# A minibinder on the helix and strand of a glycosyltransferase

The surface this binder covers is a helix and a neighbouring β-strand of a glycosyltransferase from Klebsiella pneumoniae. The 63-residue minibinder lays its own helix across them and runs its third strand alongside the target's.

Target sequence: MKNEIIILTRSLPMHNIGGMEVVCWDLCCALANKGYQITVLTTVLPEGARYDNIHGHLKVVPISNTIAGKYNKAWWVGTAEYLRSNMGKNIHAVISISAAGFSCLKYKNNFKNTKFIRQAHGTSYYEFF

Starting binder: MEIIVKRFTEDKTKEITIPEPDFSSLSDPASPRKIITGLLLFVIEKLLRSDSSVDDIEIRIRD

This is the structural model for those sequences.
Amino acid sequence: MKNEIIILTRSLPMHNIGGMEVVCWDLCCALANKGYQITVLTTVLPEGARYDNIHGHLKVVPISNTIAGKYNKAWWVGTAEYLRSNMGKNIHAVISISAAGFSCLKYKNNFKNTKFIRQAHGTSYYEFF
Amino acid sequence: MEIIVKRFTEDKTKEITIPEPDFSSLSDPASPRKIITGLLLFVIEKLLRSDSSVDDIEIRIRD
């Protein structure tokens, strides 16, 4: 019944920045292939960026006025606004890749049946900040 | 390799230790990304199917 998942990450492989972006993308695709409705909030994409939408199960939403791969004011404001505008919808989970979703945590009490998950890699603290 | 699930809104840390998954695609060189993705998918689906309310969870992969 409830299968929409919002995933927040500052970068994806389409940004052409190395690192764990491929793991995040592979996870998004795997969840979409299982029938979840995946919305990925990310920073501005290069013009002409393309991706497989997994038969409409996967949607990438670049946040306006962000800088590719970076957390700026527009990122924090825009991601919080996106989540606020989705209040009242049946969101199964909000997944923050590292710190990407921290501005959304203030709304967790407004989403009664939504799981808020932070995903980190390794034991390094700077991956959270 | 362990996946540690931590709930931030409770005073107790709940840890889920996932045994090494069977990456039976032995014809492909196992990459750290593929292994990590499989473990993350498994943990996330378990959490999504849980009937318990979960406020804050950190999934951390420890070597």
């Amino acid at each position: 019944m409830k299968n929409e998942i919002i995933i927040l990450t500052r970068s994806l492989p389409m940004h052409n920045i190395g690192g764990m972006e491929v793991v995040c993308w592979d996870l998004c695709c795997a969840l979409a292939n299982k029938g979840y409705q995946i919305t990925v909030l990310t920073t501005v994409l290069p013009e002409g960026a393309r991706y497989d939408n997994i038969h409409g199960h996967l949607k990438v939403v670049p946040i306006s006025n962000t800088i590719a791969g970076k957390y700026n004011k527009a990122w924090w404001v825009g991601t919080a606004e996106y989540l606020r505008s989705n209040m009242g919808k049946n969101i199964h989970a909000v997944i923050s890749i590292s710190a990407a979703g921290f501005s959304c945590l203030k709304y967790k009490n407004n989403f009664k049946n939504t799981k808020f998950i932070r995903q980190a890699h390794g034991t390094s603290y700077y991956e959270f900040f | 390799m362990e996946i540690i699930v931590k709930r931030f809104t409770e005073d107790k840390t709940k840890e889920i230790t996932i045994p090494e998954p069977d990456f039976s695609s032995l014809s492909d060189p196992a990459s750290p990304r593929k292994i990590i993705t499989g473990l993350l998918l498994f943990v996330i689906e378990k959490l999504l199917r849980s009937d318990s309310s979960v406020d804050d969870i950190e999934i951390r992969i420890r070597d």

All structures and binding effects here are computed predictions, not experimental findings. Substitutions are in the binder, and each mutant is compared with the parent, the best design so far.

## Helix ends and strand edge

How does p.Arg33Met/p.Leu48Asp look for binding?

Result: Poor; predicted binding deteriorates. In the parent, Arg33 rests on target Val22 and Val23, and Leu48 against target Ile5, Tyr36 and His92. The mutant has no reliable pose. A charge in that largely nonpolar niche may be costly, though either substitution could be responsible.

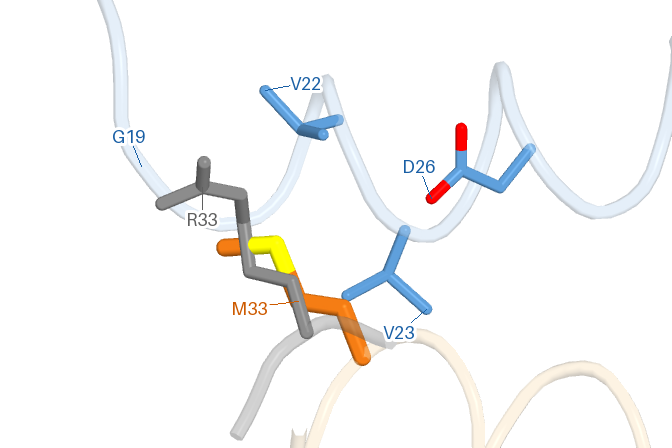
p.Arg33Met near target Val22, Val23 and Asp26, with the old side chain gray, the new one orange and target residues blue. The close-ups each come from a single predicted structure, whose polar contacts are dashed; only those that persist from model to model count as bonds in the text.

How does p.Leu48Tyr/p.Ile59Leu fare against the parent?

Result: Far worse, by prediction. Again no dependable pose emerges. Ile59 lies against target Ile117, and leucine keeps its size and greasiness, so the bulky ring at binder position 48 is the likelier problem.

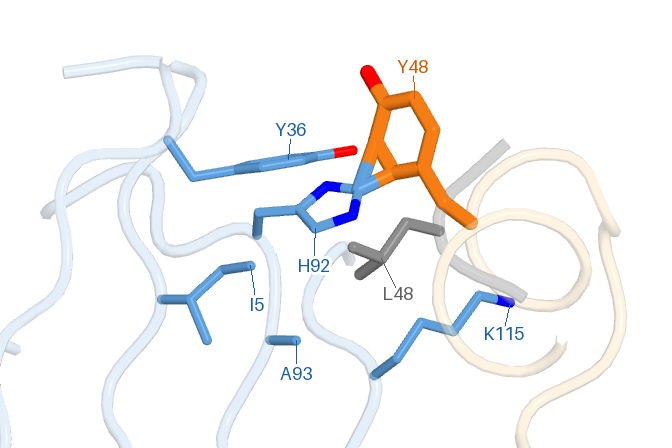
p.Leu48Tyr near target Ile5, Tyr36 and His92.

Does p.Lys14Val/p.Leu47Val hurt binding?

Result: No, predicted binding is essentially unchanged, and the parent stays. Binder position 14 makes no lasting target contact either way. The pose shifts, and Val47 touches target Lys115 as well as Ile117, leucine's partner.

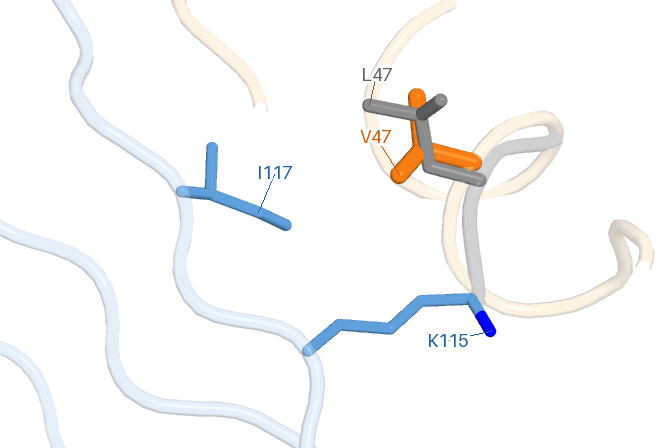
p.Leu47Val beside target Lys115 and Ile117.

Is p.Ser52Glu/p.Ile57Gln predicted to strengthen or weaken binding?

Result: To weaken it, with no trustworthy pose. In the parent, Ser52 makes a backbone hydrogen bond with target Lys115, and Ile57 pairs with the backbone of target Phe116 and Arg118. Glutamine favors strands less than isoleucine does, which may unsettle that pairing.

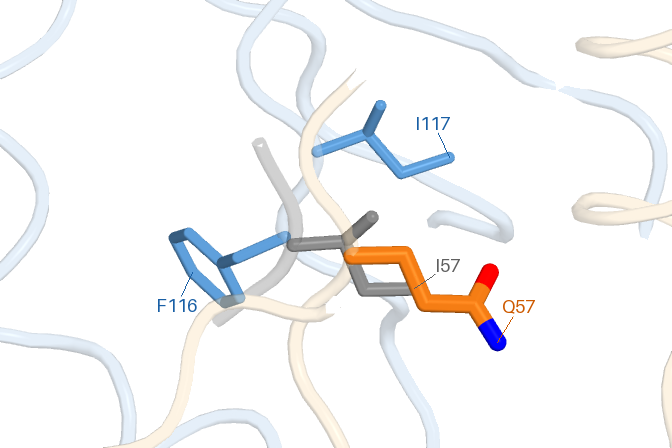
p.Ile57Gln beside target Phe116 and Ile117.

## The loop into the third strand

Is p.Asp55Asn/p.Arg60Glu going to bind worse?

Result: No, it is predicted to bind better, and becomes the parent. Asp55 only grazes the target, whereas Asn55 hydrogen-bonds to the backbone of target Lys112 and Thr114 and pairs its own backbone with Phe116. An amide can donate hydrogen bonds that a carboxylate cannot, which may explain the gain. However, Glu60 also gives up arginine's contact with target Phe128, and the pose shifts.

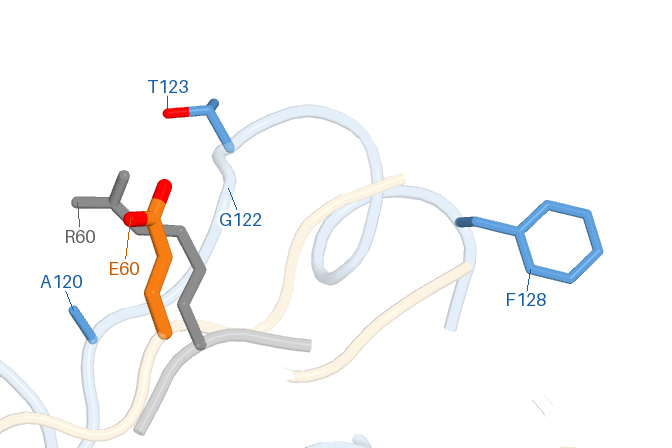
p.Arg60Glu near target Ala120 and Phe128.

Would p.Asp56Asn/p.Ile57Leu lose grip on the target?

Result: Yes, its modelled grip loosens. Asp56 forms salt bridges with target Lys108 and Arg118, which neutral asparagine forfeits. Although the pose shifts, Leu57 keeps the strand pairing and the contact with target Ile117, so the lost charge is the likelier cause.

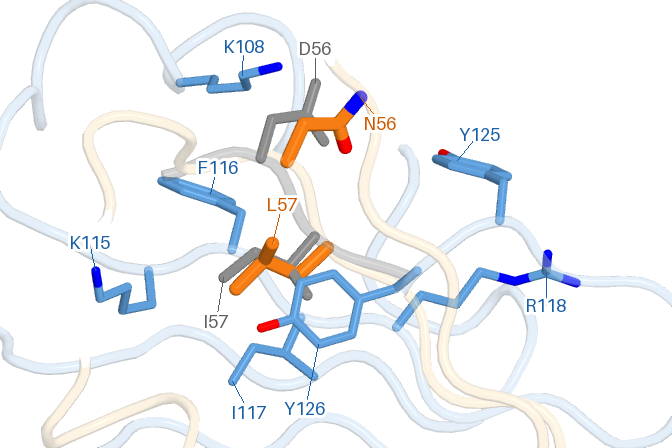
p.Asp56Asn/p.Ile57Leu near target Lys108, Phe116, Ile117 and Arg118.

## The helix face

How does p.Ile36Leu/p.Ser50Asp look for binding?

Result: Promising; predicted binding improves, and both substitutions carry forward. Binder position 36 trades target Tyr125 and Phe129 for Val23. Ser50 only brushes target Lys115, while Asp50 makes a backbone hydrogen bond with it and brings a complementary charge nearby. Either could help.

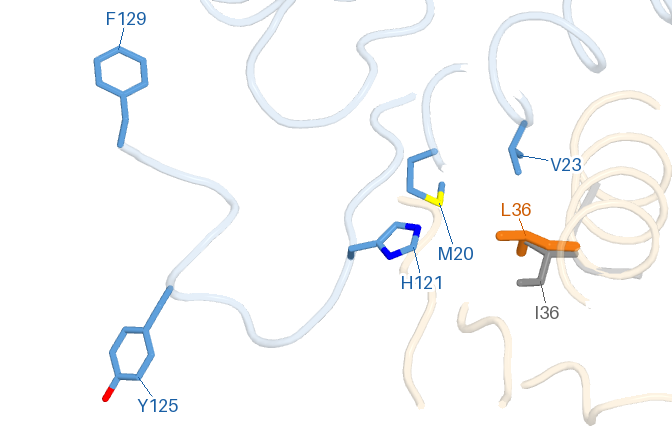
p.Ile36Leu among target Val23, Tyr125 and Phe129.

How does p.Thr37Val/p.Leu39Met compare with the parent?

Result: It fares better in prediction and is the new parent. Val37 keeps threonine's contact with target Asp26 and adds Val23, plausibly because a methyl suits that nonpolar neighbour better than a hydroxyl. Binder position 39 has no steady contact before or after. Elsewhere, binder Arg33 gains a salt bridge to target Asp26 and binder Glu45 a hydrogen bond to target Tyr36, while some helix packing is lost.

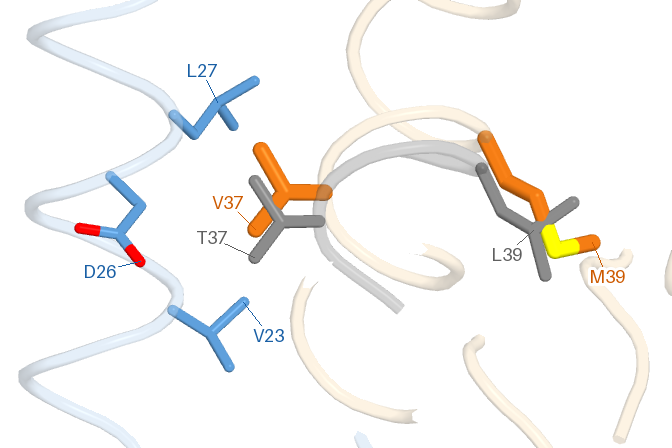
p.Thr37Val/p.Leu39Met with target Val23, Asp26 and Leu27.

## The paired strands

Does p.Ile59Leu/p.Asp63Asn hurt binding?

Result: No, computed binding is about the same, so the parent stays. Leu59 preserves the contact with target Ile117 and the backbone bonds to Arg118 and Ala120, while binder position 63 stays uninvolved. This tolerance points further to Tyr48 in the earlier p.Leu48Tyr/p.Ile59Leu mutant.

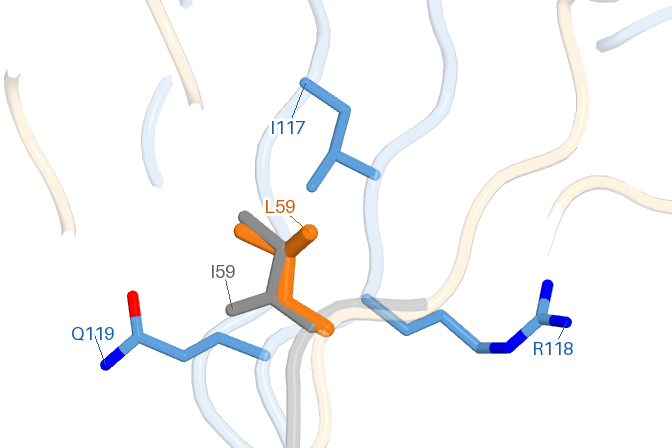
p.Ile59Leu beside target Ile117, Arg118 and Gln119.

Is p.Leu40Phe/p.Glu58Asp predicted to strengthen or weaken binding?

Result: To weaken it greatly. Phe40 adds target His121 to leucine's partners, Leu27 and Gln119. The shorter Asp58 keeps the salt bridge to target Arg118 but loses Tyr125. Binder Ile61 loses its backbone bonds to target Ala120 and Gly122, suggesting that the ring may pry the strand's end away.

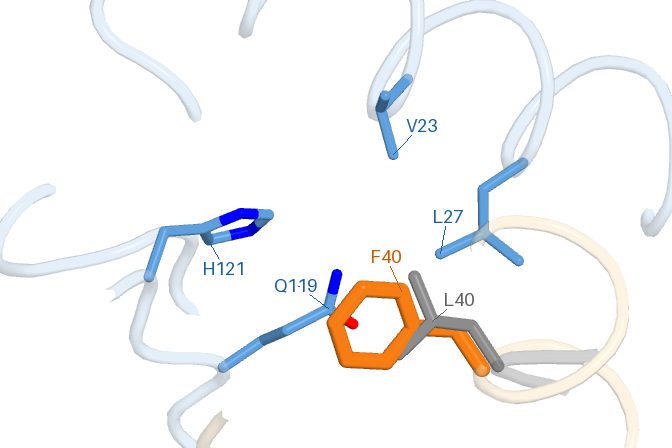
p.Leu40Phe among target Leu27, Gln119 and His121.

Is p.Glu58Trp/p.Ile61Tyr going to bind worse?

Result: Yes, far worse in the model. Both rings add contact with target Ala120, and the backbone pairing at binder position 61 survives, but Trp58 cannot form glutamate's salt bridge with target Arg118. Extra surface apparently fails to offset lost charge or crowding.

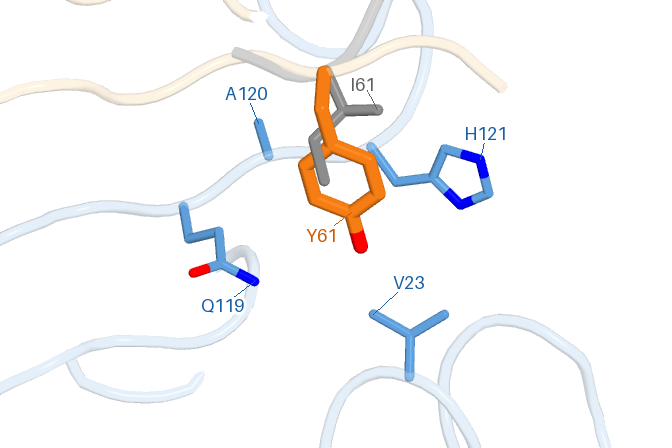
p.Ile61Tyr near target Gln119, Ala120 and His121.

## Along the helix and its neighbours

Would p.Phe8Leu/p.Arg33Thr lose grip?

Result: Yes, its grip is expected to loosen. Binder position 8 loses only a glancing touch on target Arg118. Short, neutral Thr33 gives up both the packing on target Val22 and Val23 and the salt bridge to Asp26. As with the methionine mutant, arginine's combined reach and charge may be missed.

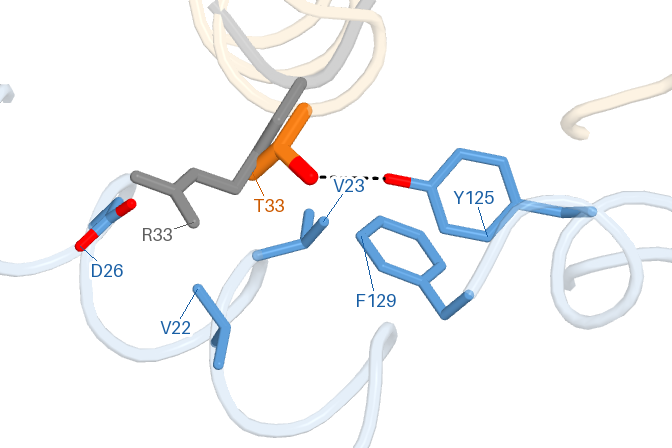
p.Arg33Thr near target Val22, Val23 and Asp26.

How does p.Leu40Val/p.Ile61Val look for binding?

Result: Poor; modelled binding declines. Val40 retains target Leu27 but loses Gln119. Val61 loses isoleucine's packing on target Gln119 and His121, along with the backbone pairing. Since mutants with rings here also do worse, medium-sized side chains seem to fit best.

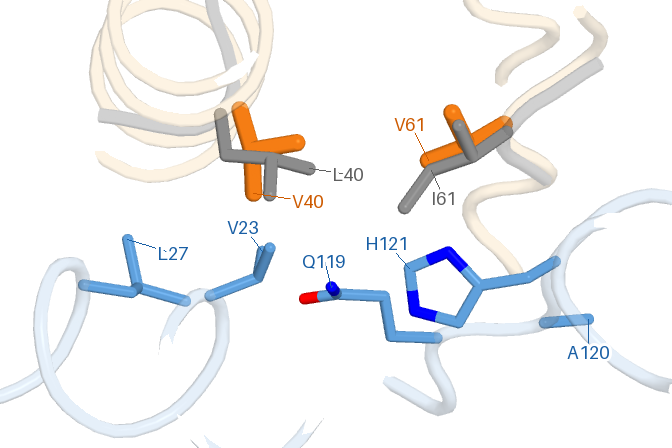
p.Leu40Val/p.Ile61Val near target Leu27, Gln119 and His121.

How does p.Leu41Val/p.Ile44Val/p.Glu45Gln/p.Ile57Met fare?

Result: Worse, by prediction. Val41 loses target Ala30 and Leu31, Val44 exchanges target Leu27 for Leu31, and Gln45 keeps the hydrogen bond to target Tyr36 but loses the salt bridge to Lys34. Met57 preserves isoleucine's contacts, so thinner packing and lost charge along the helix probably matter more.

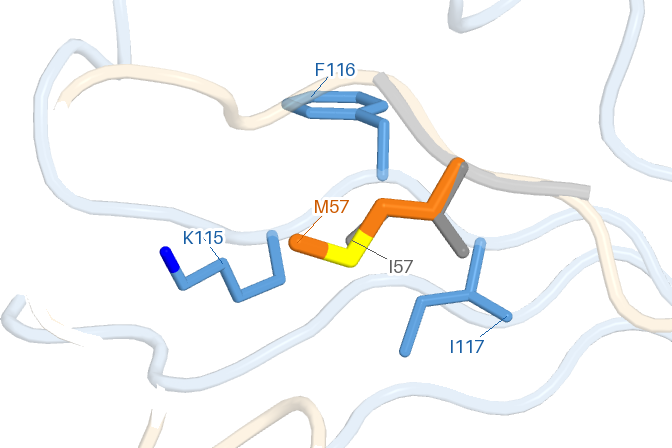
p.Ile57Met beside target Lys115, Phe116 and Ile117.

Does p.Leu48Tyr/p.Asp50Pro hurt binding?

Result: Yes, predicted binding suffers badly, and no credible pose remains. The parent's Leu48 sits against target Tyr36 and His92, where tyrosine may again be too large. Proline also removes the charge and backbone NH at binder position 50, next to target Lys115.

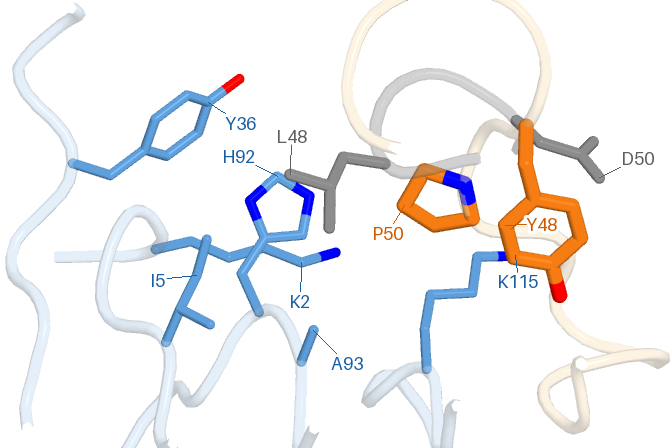
p.Leu48Tyr/p.Asp50Pro laid onto the parent's pose, near target Tyr36, His92 and Lys115.

Is p.Lys12Gly/p.Leu47Val/p.Ile59Leu/p.Asp63Asn predicted to strengthen or weaken binding?

Result: To strengthen it, and all four substitutions are kept. Val47 settles against target Lys115 and Ile117, which leucine only skims in this parent, and binder Asp50 gains a salt bridge to Lys115. Leu59 keeps isoleucine's contacts, and binder positions 12 and 63 have no steady ones. All but Gly12 appeared earlier in mutants with little predicted change, so the source of the gain is unclear.

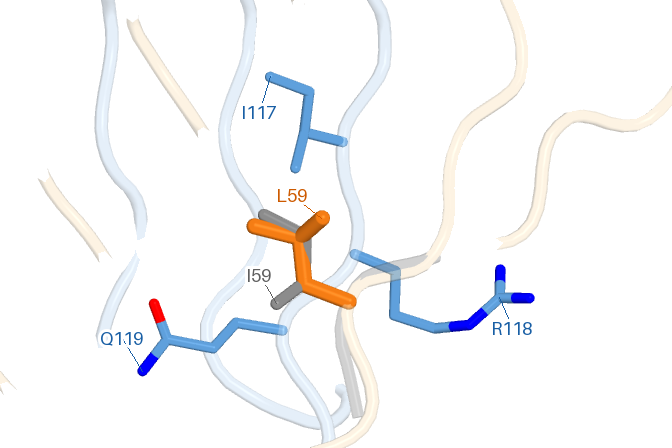
p.Ile59Leu with target Ile117, Arg118 and Gln119.

## The whole interface

This last mutant is the best overall, with a confidently modelled interface and far better predicted binding than the start.

Final binder: MEIIVKRFTEDGTKEITIPEPDFSSLSDPASPRKILVGMLLFVIEKVLRDDSSVNDIELEIRN

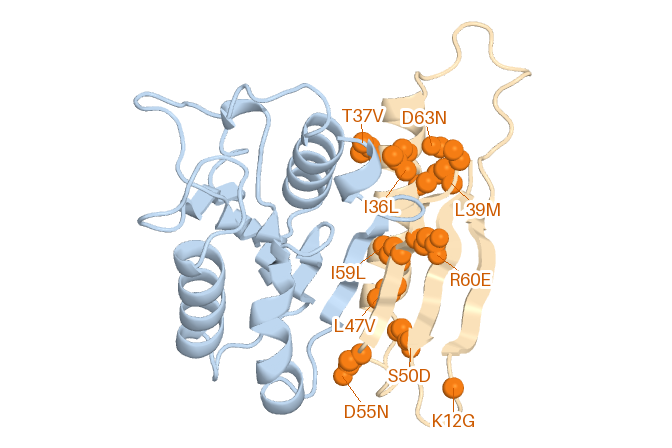
The final complex, with the target pale blue, the binder pale orange and side chains that differ from the start as orange spheres.

What does this target want? Most evidence comes from combined substitutions, but the predictions favor aliphatic side chains along the binder's helix: Leu36 and Val37 on target Val23, Leu40 and Ile44 on target Leu27, Leu41 on target Ala30 and Leu31, Val47 on target Ile117, and Leu48 against target Tyr36 and His92. They also favor an intact strand pairing through binder Ile57, isoleucine or leucine at 59, and Ile61, with Asn55 bonding to the target's backbone just before it.

Around that core, the predictions favor complementary charges: binder Arg33 near target Asp26, and binder Glu45, Asp50, Asp56 and Glu58 facing target Lys34, Lys115, Lys108 and Arg118, respectively. They argue against neutralizing those binder residues, putting rings at 40, 48, 58 or 61, shrinking 40, 41, 44 or 61 to valine, and introducing Asp48, Pro50 or Gln57.